# Tuning a nanobody against a Paenibacillus HU protein

Target, an HU family DNA-binding protein from Paenibacillus: MNKEQLVEVVAKSSGFSKKNAEKAVAHVLDSILEALLQGEEVQLVGFGKFDVRYREARTGRSRKTGEDIELPAGKVPVFTAGLAMKKALNAPRYRTTQG

Starting nanobody: QVQLVESGGGLVQAGDSLRLSCAASGRTSSAYYMAWFRQAPGKEREFVAAINLVDDSTYYADSVRGRFTISKDNAKNTVNLRMNSLKSEDTAIYYCAALKFLFLDSLDDEEDYAYWGQGTQVTVSS

Folding the sequences together gives this model.
Amino acid sequence: MNKEQLVEVVAKSSGFSKKNAEKAVAHVLDSILEALLQGEEVQLVGFGKFDVRYREARTGRSRKTGEDIELPAGKVPVFTAGLAMKKALNAPRYRTTQG
Amino acid sequence: QVQLVESGGGLVQAGDSLRLSCAASGRTSSAYYMAWFRQAPGKEREFVAAINLVDDSTYYADSVRGRFTISKDNAKNTVNLRMNSLKSEDTAIYYCAALKFLFLDSLDDEEDYAYWGQGTQVTVSS
């Protein structure tokens, strides 16, 4: 599922026009980015947390060439899934096969 | 805040080339795309081209694809529109605009742009 397909799902489920659903999805994503750029976390209870981790400079290995490459220090955005999401992924789904 | 000033407009002949520049001042980190729009006499303002300031991806209206090139110059903090093979239908006021949303796919809706320049006139005579 790509972003265009997600927008279609949101439009259908919300009753929004495709245009308004696209703007809503984009604004959610941009608002999360802006919070991280300001040094804030975004905690969505049950769903998960967006935050920034600092990674020190290190030497890595190219997956393409096998050669050593320098990986600069920098900020890495991280998503950590919340408990409700993890439970939903592993929960039994009620189907017509259960009596 | 971002402040935008266009330059480079003028009178040219059909088939000529022209280069427009948009100087941006203030906090460039508050904009993710820079775009050019144009408005011909008696017509609505229309999208021309955009550049993603994060990854340098470029986007063009069908009417200018292959003739116009948008680029950025980080040293001068400008975004440029090189216009080749100009036609009389390219005659318009050209506006530079800034978009504050990185993840918006539709770049051609002028209502989404937060900052606008004053415009520069391009006139193409036959």

The site is a helical stretch of the target, with charged Lys3, Lys19, Glu22, Lys23, Asp30 and Glu34 alongside Ala26, His27, Leu29, Leu33 and Leu37. The binder reaches it mainly through CDR3, with some help from CDR1. Numbering is sequential along each chain, not an antibody scheme. All structures and outcomes here come from computer prediction, not measurement.

## 1. F103L/L104D/D112T

Predicted binding after F103L/L104D/D112T deteriorates sharply. In the starting CDR3, Phe103 lies against the target's Leu29, Asp30 and Leu33, Leu104 covers Glu22, Lys23 and Ala26, and Asp112 pairs with Lys23. The variant has no dependable pose, but putting a carboxylate near Glu22 is one plausible cost.

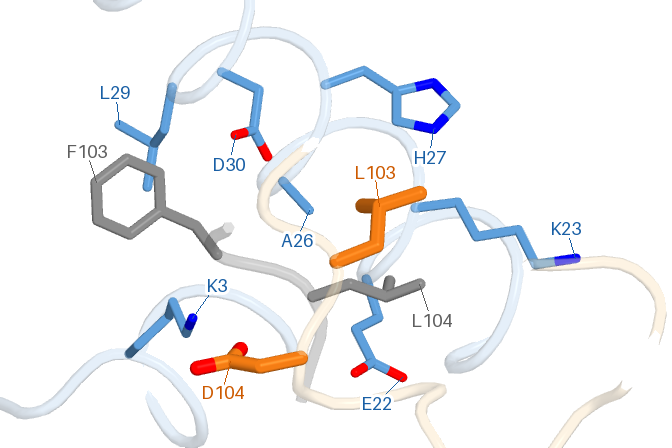
F103L/L104D overlaid on the earlier pose near Glu22, Ala26 and Leu29, with old side chains gray, new ones orange and target residues blue. In every panel, a dashed line is a polar contact in that particular model; the discussion ignores those that don't recur across predictions.

## 2. F101N/D105W/D112E

F101N/D105W/D112E may render the binder less potent than the running best, by prediction. The swaps remove Phe101, which rests on the target's His27 and Asp30, and Asp105, which forms a salt bridge with Lys3. Their replacements cannot be placed reliably, so the cause stays open.

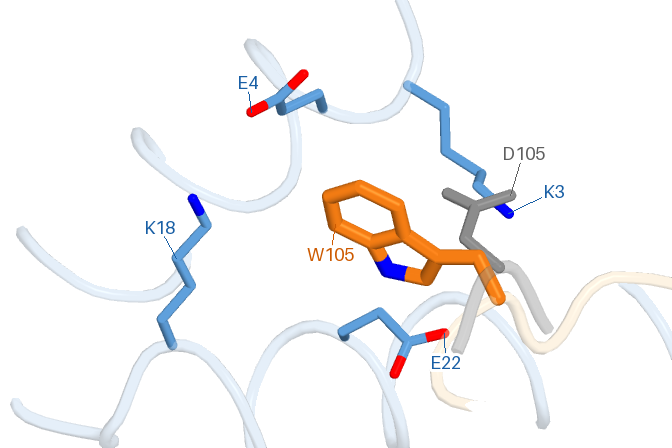
D105W beside the target's Lys3 and Glu22.

## 3. Y32H/F101D/S106R

Y32H/F101D/S106R against the running best: the predicted advantage goes to the running best. In CDR1, His32 only grazes the target and loses Tyr32's hydrogen bond to Glu34. Asp101 brings negative charge close to the target's Asp30, and Arg106 gives up Ser106's hydrogen bonds to Glu22. Any of these could hurt.

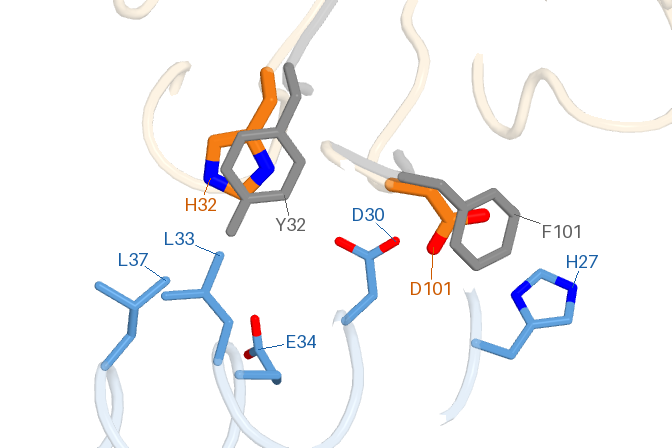
F101D/Y32H with the target's His27, Asp30 and Glu34.

## 4. Y32R/K100G/F101Y

It would seem that Y32R/K100G/F101Y leaves predicted affinity much lower. The binder's Lys100 only brushed the target's Asp30, though glycine there could loosen CDR3, while Arg32 replaces a ring that leaned on Leu33. With no settled pose, these are guesses.

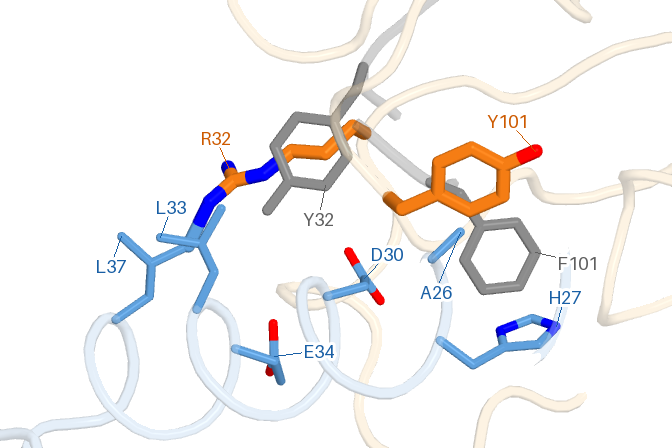
F101Y/Y32R near the target's His27, Asp30 and Leu33.

## 5. F101I/S106G/D112S

In simulations, the F101I/S106G/D112S variant binds far less favorably than the running best. Its placement is uncertain, but binder Gly106 has no hydroxyl to offer the target's Glu22, and Ser112 has no charge to pair with Lys23.

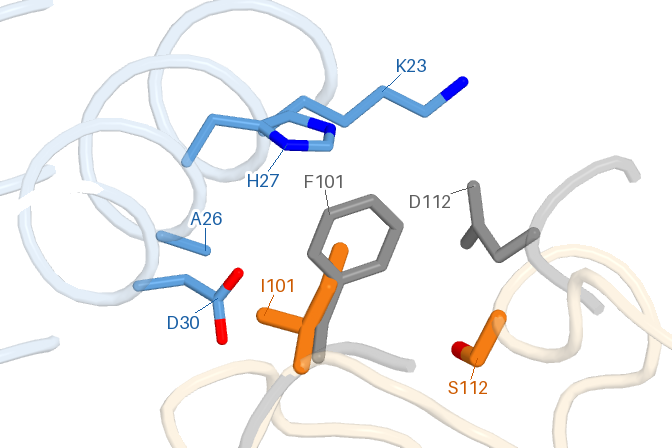
F101I/D112S near the target's Lys23, His27 and Asp30.

## 6. K100Y/F103L/D112E

With K100Y/F103L/D112E, modelled association is strongly disfavored relative to the running best. No trustworthy pose emerges. Binder Glu112 keeps its charge, while Leu103 offers less surface than phenylalanine to the target's Leu29 and Leu33, which may matter.

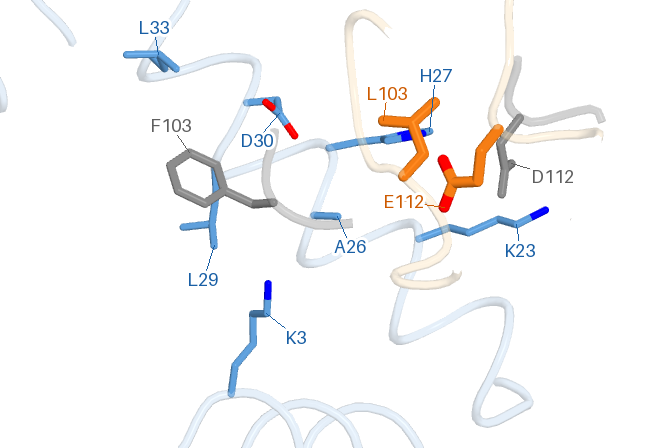
F103L/D112E overlaid on the earlier pose, near the target's Lys23, Leu29 and Leu33.

## 7. S30R/F101L/D105S

Predicted binding after S30R/F101L/D105S improves. In CDR1, Arg30 reaches the target's Leu37, where serine made no lasting contact. Leu101 covers His27 and Asp30 as phenylalanine did.

The binder's Asp105 had paired with Lys3 but sat close to the like-charged Glu22. Ser105 hydrogen bonds to Lys3 and keeps the backbone bond to Glu22, presumably without the repulsion. The credit cannot be divided, and all three swaps carry forward as the running best.

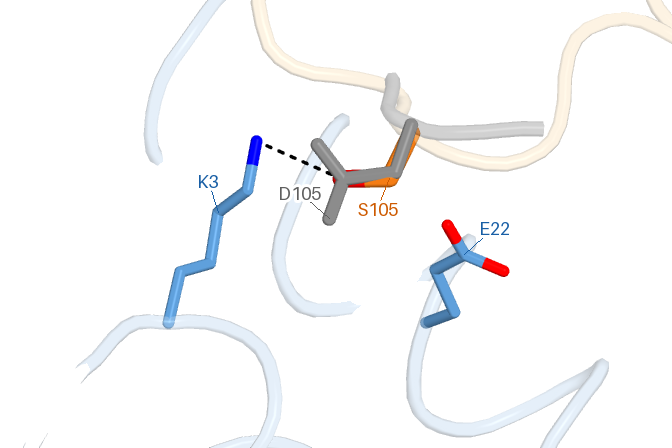
D105S with the target's Lys3 and Glu22.

## 8. S29F/L104P/S106K

S29F/L104P/S106K is predicted to make the binder far less potent than the running best. Binder Ser29 had no steady contact to lose. Pro104, however, replaces the leucine lying over the target's Ala26 and restricts the backbone amid CDR3's hydrogen bonds. That may explain why no clear pose forms.

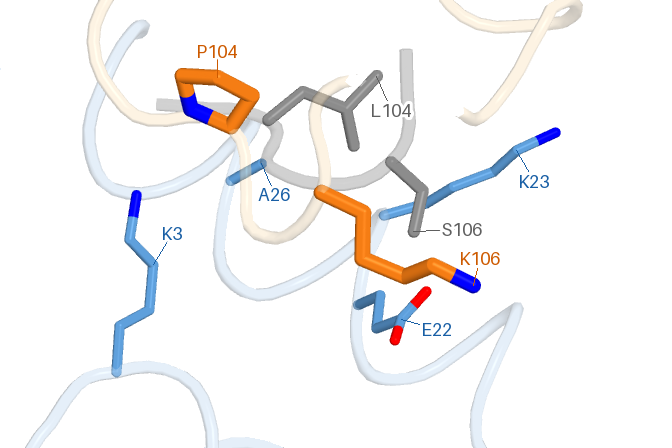
L104P/S106K near the target's Glu22, Lys23 and Ala26.

## 9. A31I/L104P/S106Y/A114D

A31I/L104P/S106Y/A114D against the running best: a large predicted advantage to the running best. Binder Ala31 and Ala114 were not steadily touching the target. The complex is again unresolved, which casts suspicion on Pro104 and on a bulky residue at 106 facing the target's Glu22.

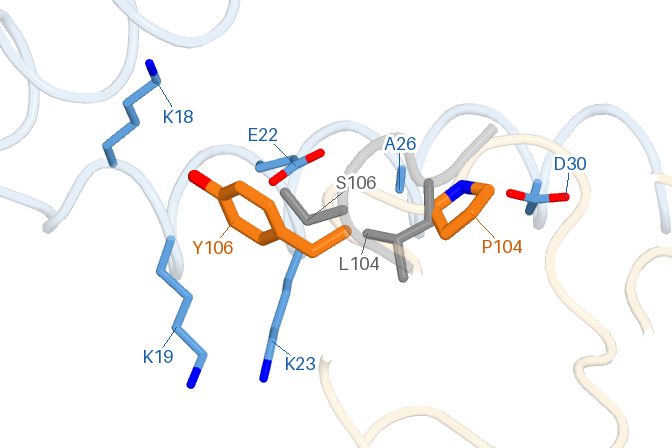
L104P/S106Y overlaid on the earlier pose, near the target's Glu22, Lys23 and Ala26.

## 10. F103M/L104R/D112E

F103M/L104R/D112E appears to leave computed affinity much lower. Yet binder Arg104 gains a salt bridge to the target's Glu22, and Glu112 holds Lys23 while adding a hydrogen bond to His27. Against that, Met103 reaches Ala26 but loses Leu33, Ser106 loses its side-chain bond to Glu22, and Asp109 loses its salt bridges to Lys19 and Lys23. New ion pairs need not pay for disturbing existing contacts.

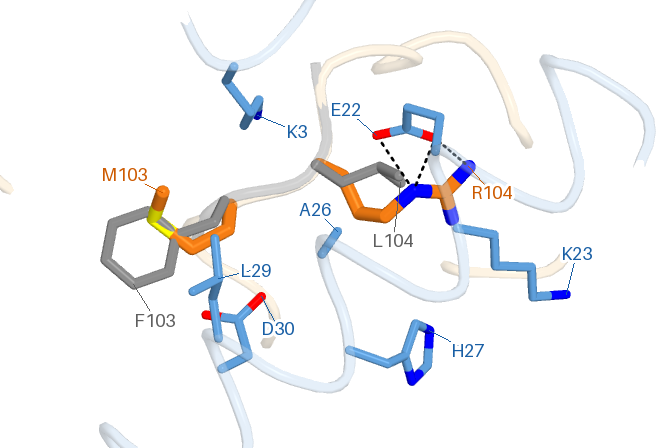
F103M/L104R with the target's Glu22, Ala26 and Leu29.

## 11. L101Y/L102P/F103L

The simulated L101Y/L102P/F103L variant binds much less favorably than the running best. Binder Leu102 and Phe103 hold the target's Asp30 through their backbone. Proline has no amide hydrogen to donate and could disrupt that arrangement, although the pose is too uncertain to tell.

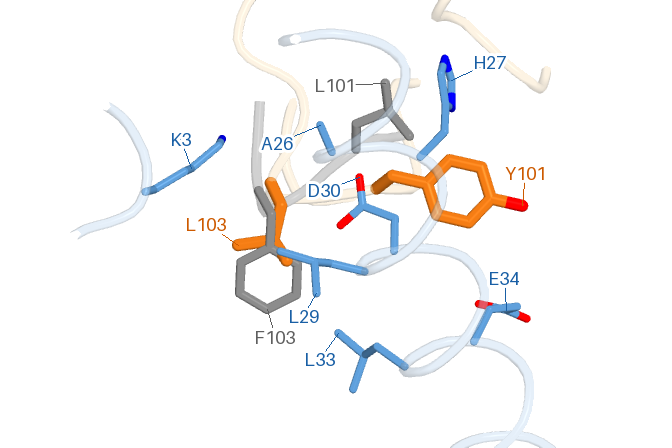
F103L/L101Y near the target's His27, Asp30 and Leu33.

## 12. L104V/S106Y/D109N

For L104V/S106Y/D109N, predicted association is heavily disfavored. There is no credible pose to inspect. The shorter binder Val104 may cover the target's Ala26 less well, Tyr106 may crowd Glu22, and Asn109 lacks the charge that paired with Lys19 and Lys23.

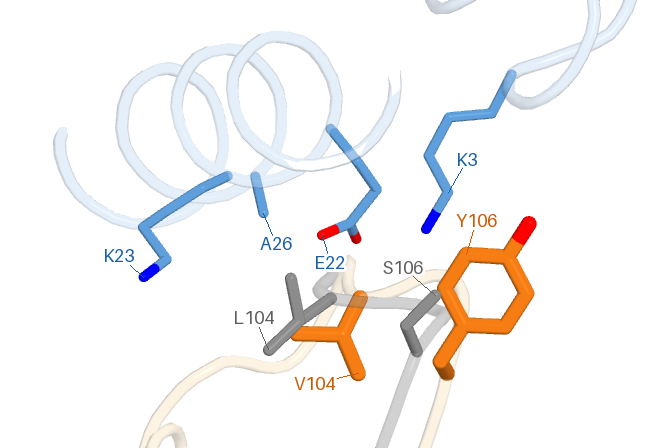
L104V/S106Y near the target's Glu22, Lys23 and Ala26.

## 13. A31I/Y33H/S57R/S106T

Modelled binding after A31I/Y33H/S57R/S106T improves. Binder Thr106 keeps a small hydroxyl side chain and preserves serine's backbone and side-chain hydrogen bonds to the target's Glu22. Ile31 and His33 in CDR1 and Arg57 in CDR2 make no steady target contact.

The visible gain is at the binder's Arg30, which now lies against the target's Glu34 and forms a salt bridge with it. The nearby swaps may reposition CDR1, but none is tested alone. All four join the running best.

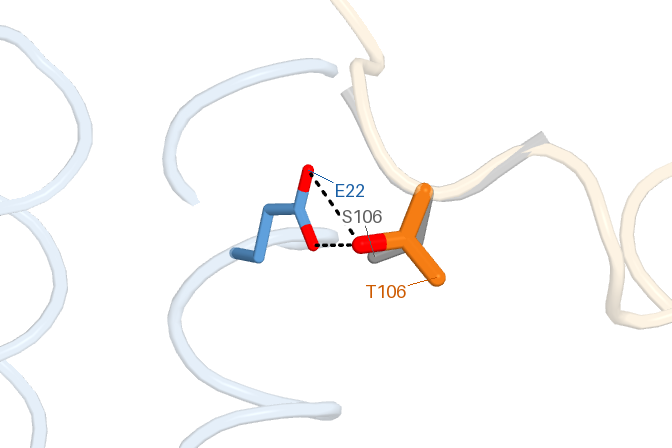
S106T with the target's Glu22.

## 14. F103Q/S105G/D109E

By prediction, F103Q/S105G/D109E renders the binder far less potent than the running best. Binder Gln103 keeps the backbone bonds and adds a side-chain bond to the target's Lys3, but trades Leu33 for Ala26. Gly105 loses serine's bond to Lys3. Since Glu109 retains the pairing with Lys19 and Lys23, the first two swaps look the likelier causes.

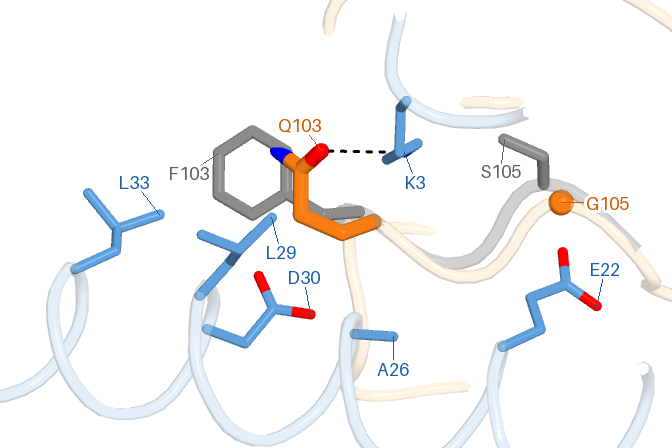
F103Q/S105G with the target's Lys3, Leu29 and Leu33.

## 15. R30G/Y32H/F103W

R30G/Y32H/F103W against the running best: the prediction strongly favors the running best. Binder Gly30 gives up the salt bridge to the target's Glu34 and the contact with Leu37. Position 32 is marginal before and after, and Trp103 keeps phenylalanine's partners. Losing arginine is the most visible explanation, though tryptophan's bulk could contribute.

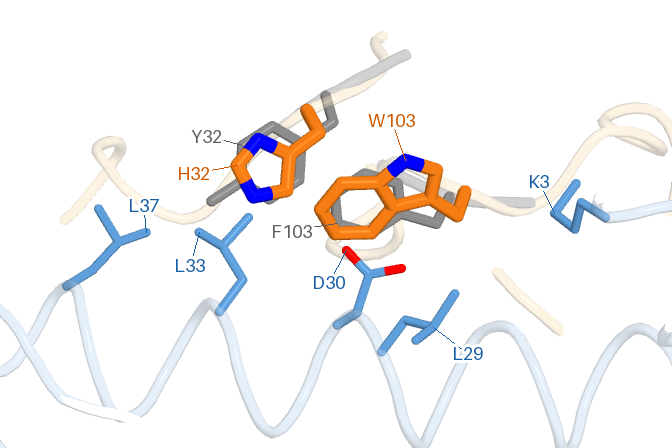
F103W/Y32H near the target's Leu29, Asp30 and Leu33.

## 16. R30G/L101F/S105G

R30G/L101F/S105G seems to leave predicted affinity far lower. Binder Phe101 meets the target's His27 and Asp30 just as leucine does. Gly30 has no steady contact in place of Glu34 and Leu37, and Gly105 cannot offer Lys3 a hydroxyl, so the missing side chains are the probable cost.

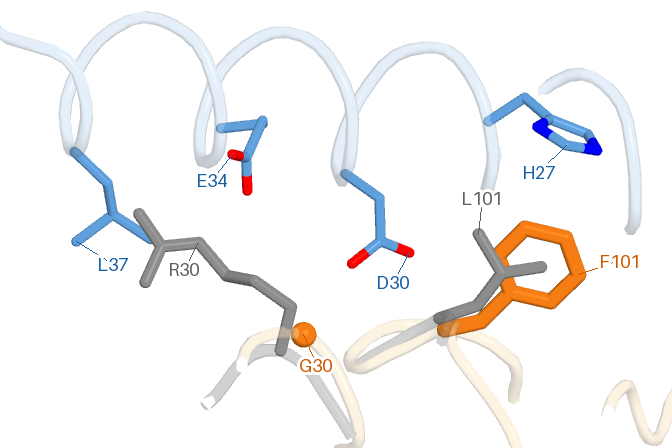
L101F/R30G with the target's His27, Asp30, Glu34 and Leu37.

## 17. Y32L/F103L/S105V/T106I

In simulations, Y32L/F103L/S105V/T106I binds far less favorably than the running best and finds no convincing pose. The binder loses the Phe103 ring along with the hydroxyls at 105 and 106 that served the target's Lys3 and Glu22. Aliphatic side chains likely suit those charged partners poorly.

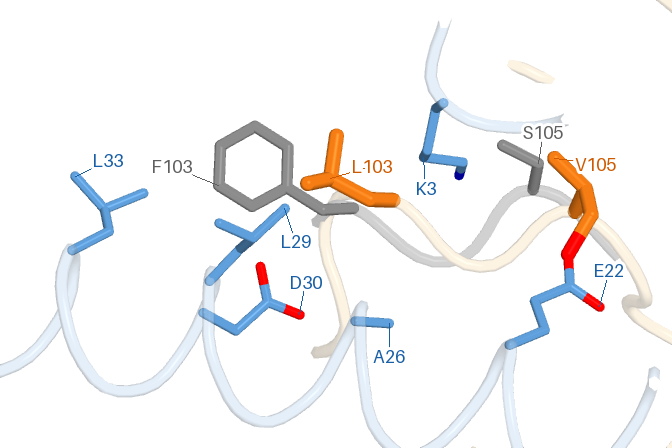
F103L/S105V near the target's Lys3, Glu22 and Leu29.

## 18. K100L/L102Q/S105I

With K100L/L102Q/S105I, computed association is disfavored relative to the running best. Binder Leu100 still only skims the target's Asp30, and Gln102 keeps the backbone bond to it. Ile105 nestles against Lys3, Glu4 and Glu22 but loses the hydrogen bond to Lys3, plausibly a poor trade. In CDR1, Tyr32 settles onto Leu33 while Arg30 leaves Leu37.

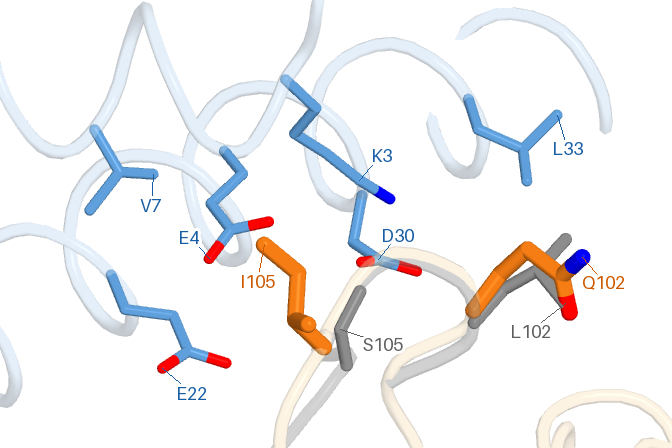
S105I/L102Q with the target's Lys3, Glu22 and Asp30.

## What this target wants

The overall best is design 13, carrying S30R/A31I/Y33H/S57R/F101L/D105S/S106T. It is predicted to bind far better than the start, with moderate confidence in the modelled interface.

Final sequence: QVQLVESGGGLVQAGDSLRLSCAASGRTSRIYHMAWFRQAPGKEREFVAAINLVDDRTYYADSVRGRFTISKDNAKNTVNLRMNSLKSEDTAIYYCAALKLLFLSTLDDEEDYAYWGQGTQVTVSS

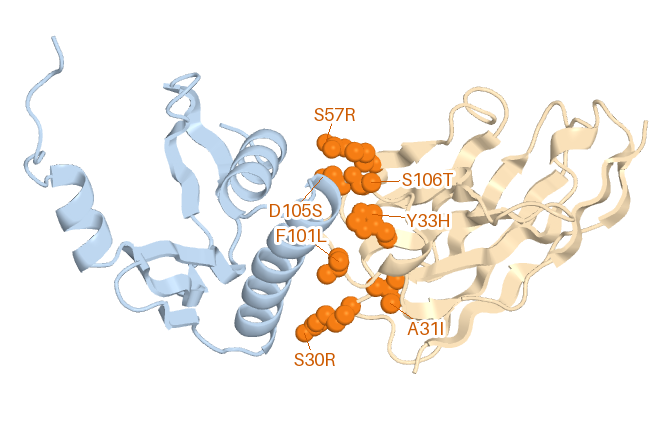
The final complex, with the target pale blue, the binder pale orange and side chains that differ from the start as orange spheres.

Every design combines swaps, so preferences at single positions are inferences. The predictions favor a hydrophobic center in CDR3: Leu101 on the target's His27 and Asp30, Phe103 on Leu29 and Leu33, and Leu104 over Ala26. The backbone at binder positions 102 and 103 needs to stay bonded to the target's Asp30, and at 103 to Lys3 too.

Around that center, they favor small hydroxyl side chains, with binder Ser105 facing the target's Lys3 and Thr106 facing Glu22. Acidic binder residues at 109 and 112 complement the target's Lys19 and Lys23, and Arg30 in CDR1 reaches Glu34 and Leu37.

The predictions argue against replacing binder Phe103 or Leu104, putting proline at 102 or 104, or using glycine at 30, 105 or 106. They also discourage bulky side chains at 105 and 106, and acidic ones beside the target's Glu22 or Asp30.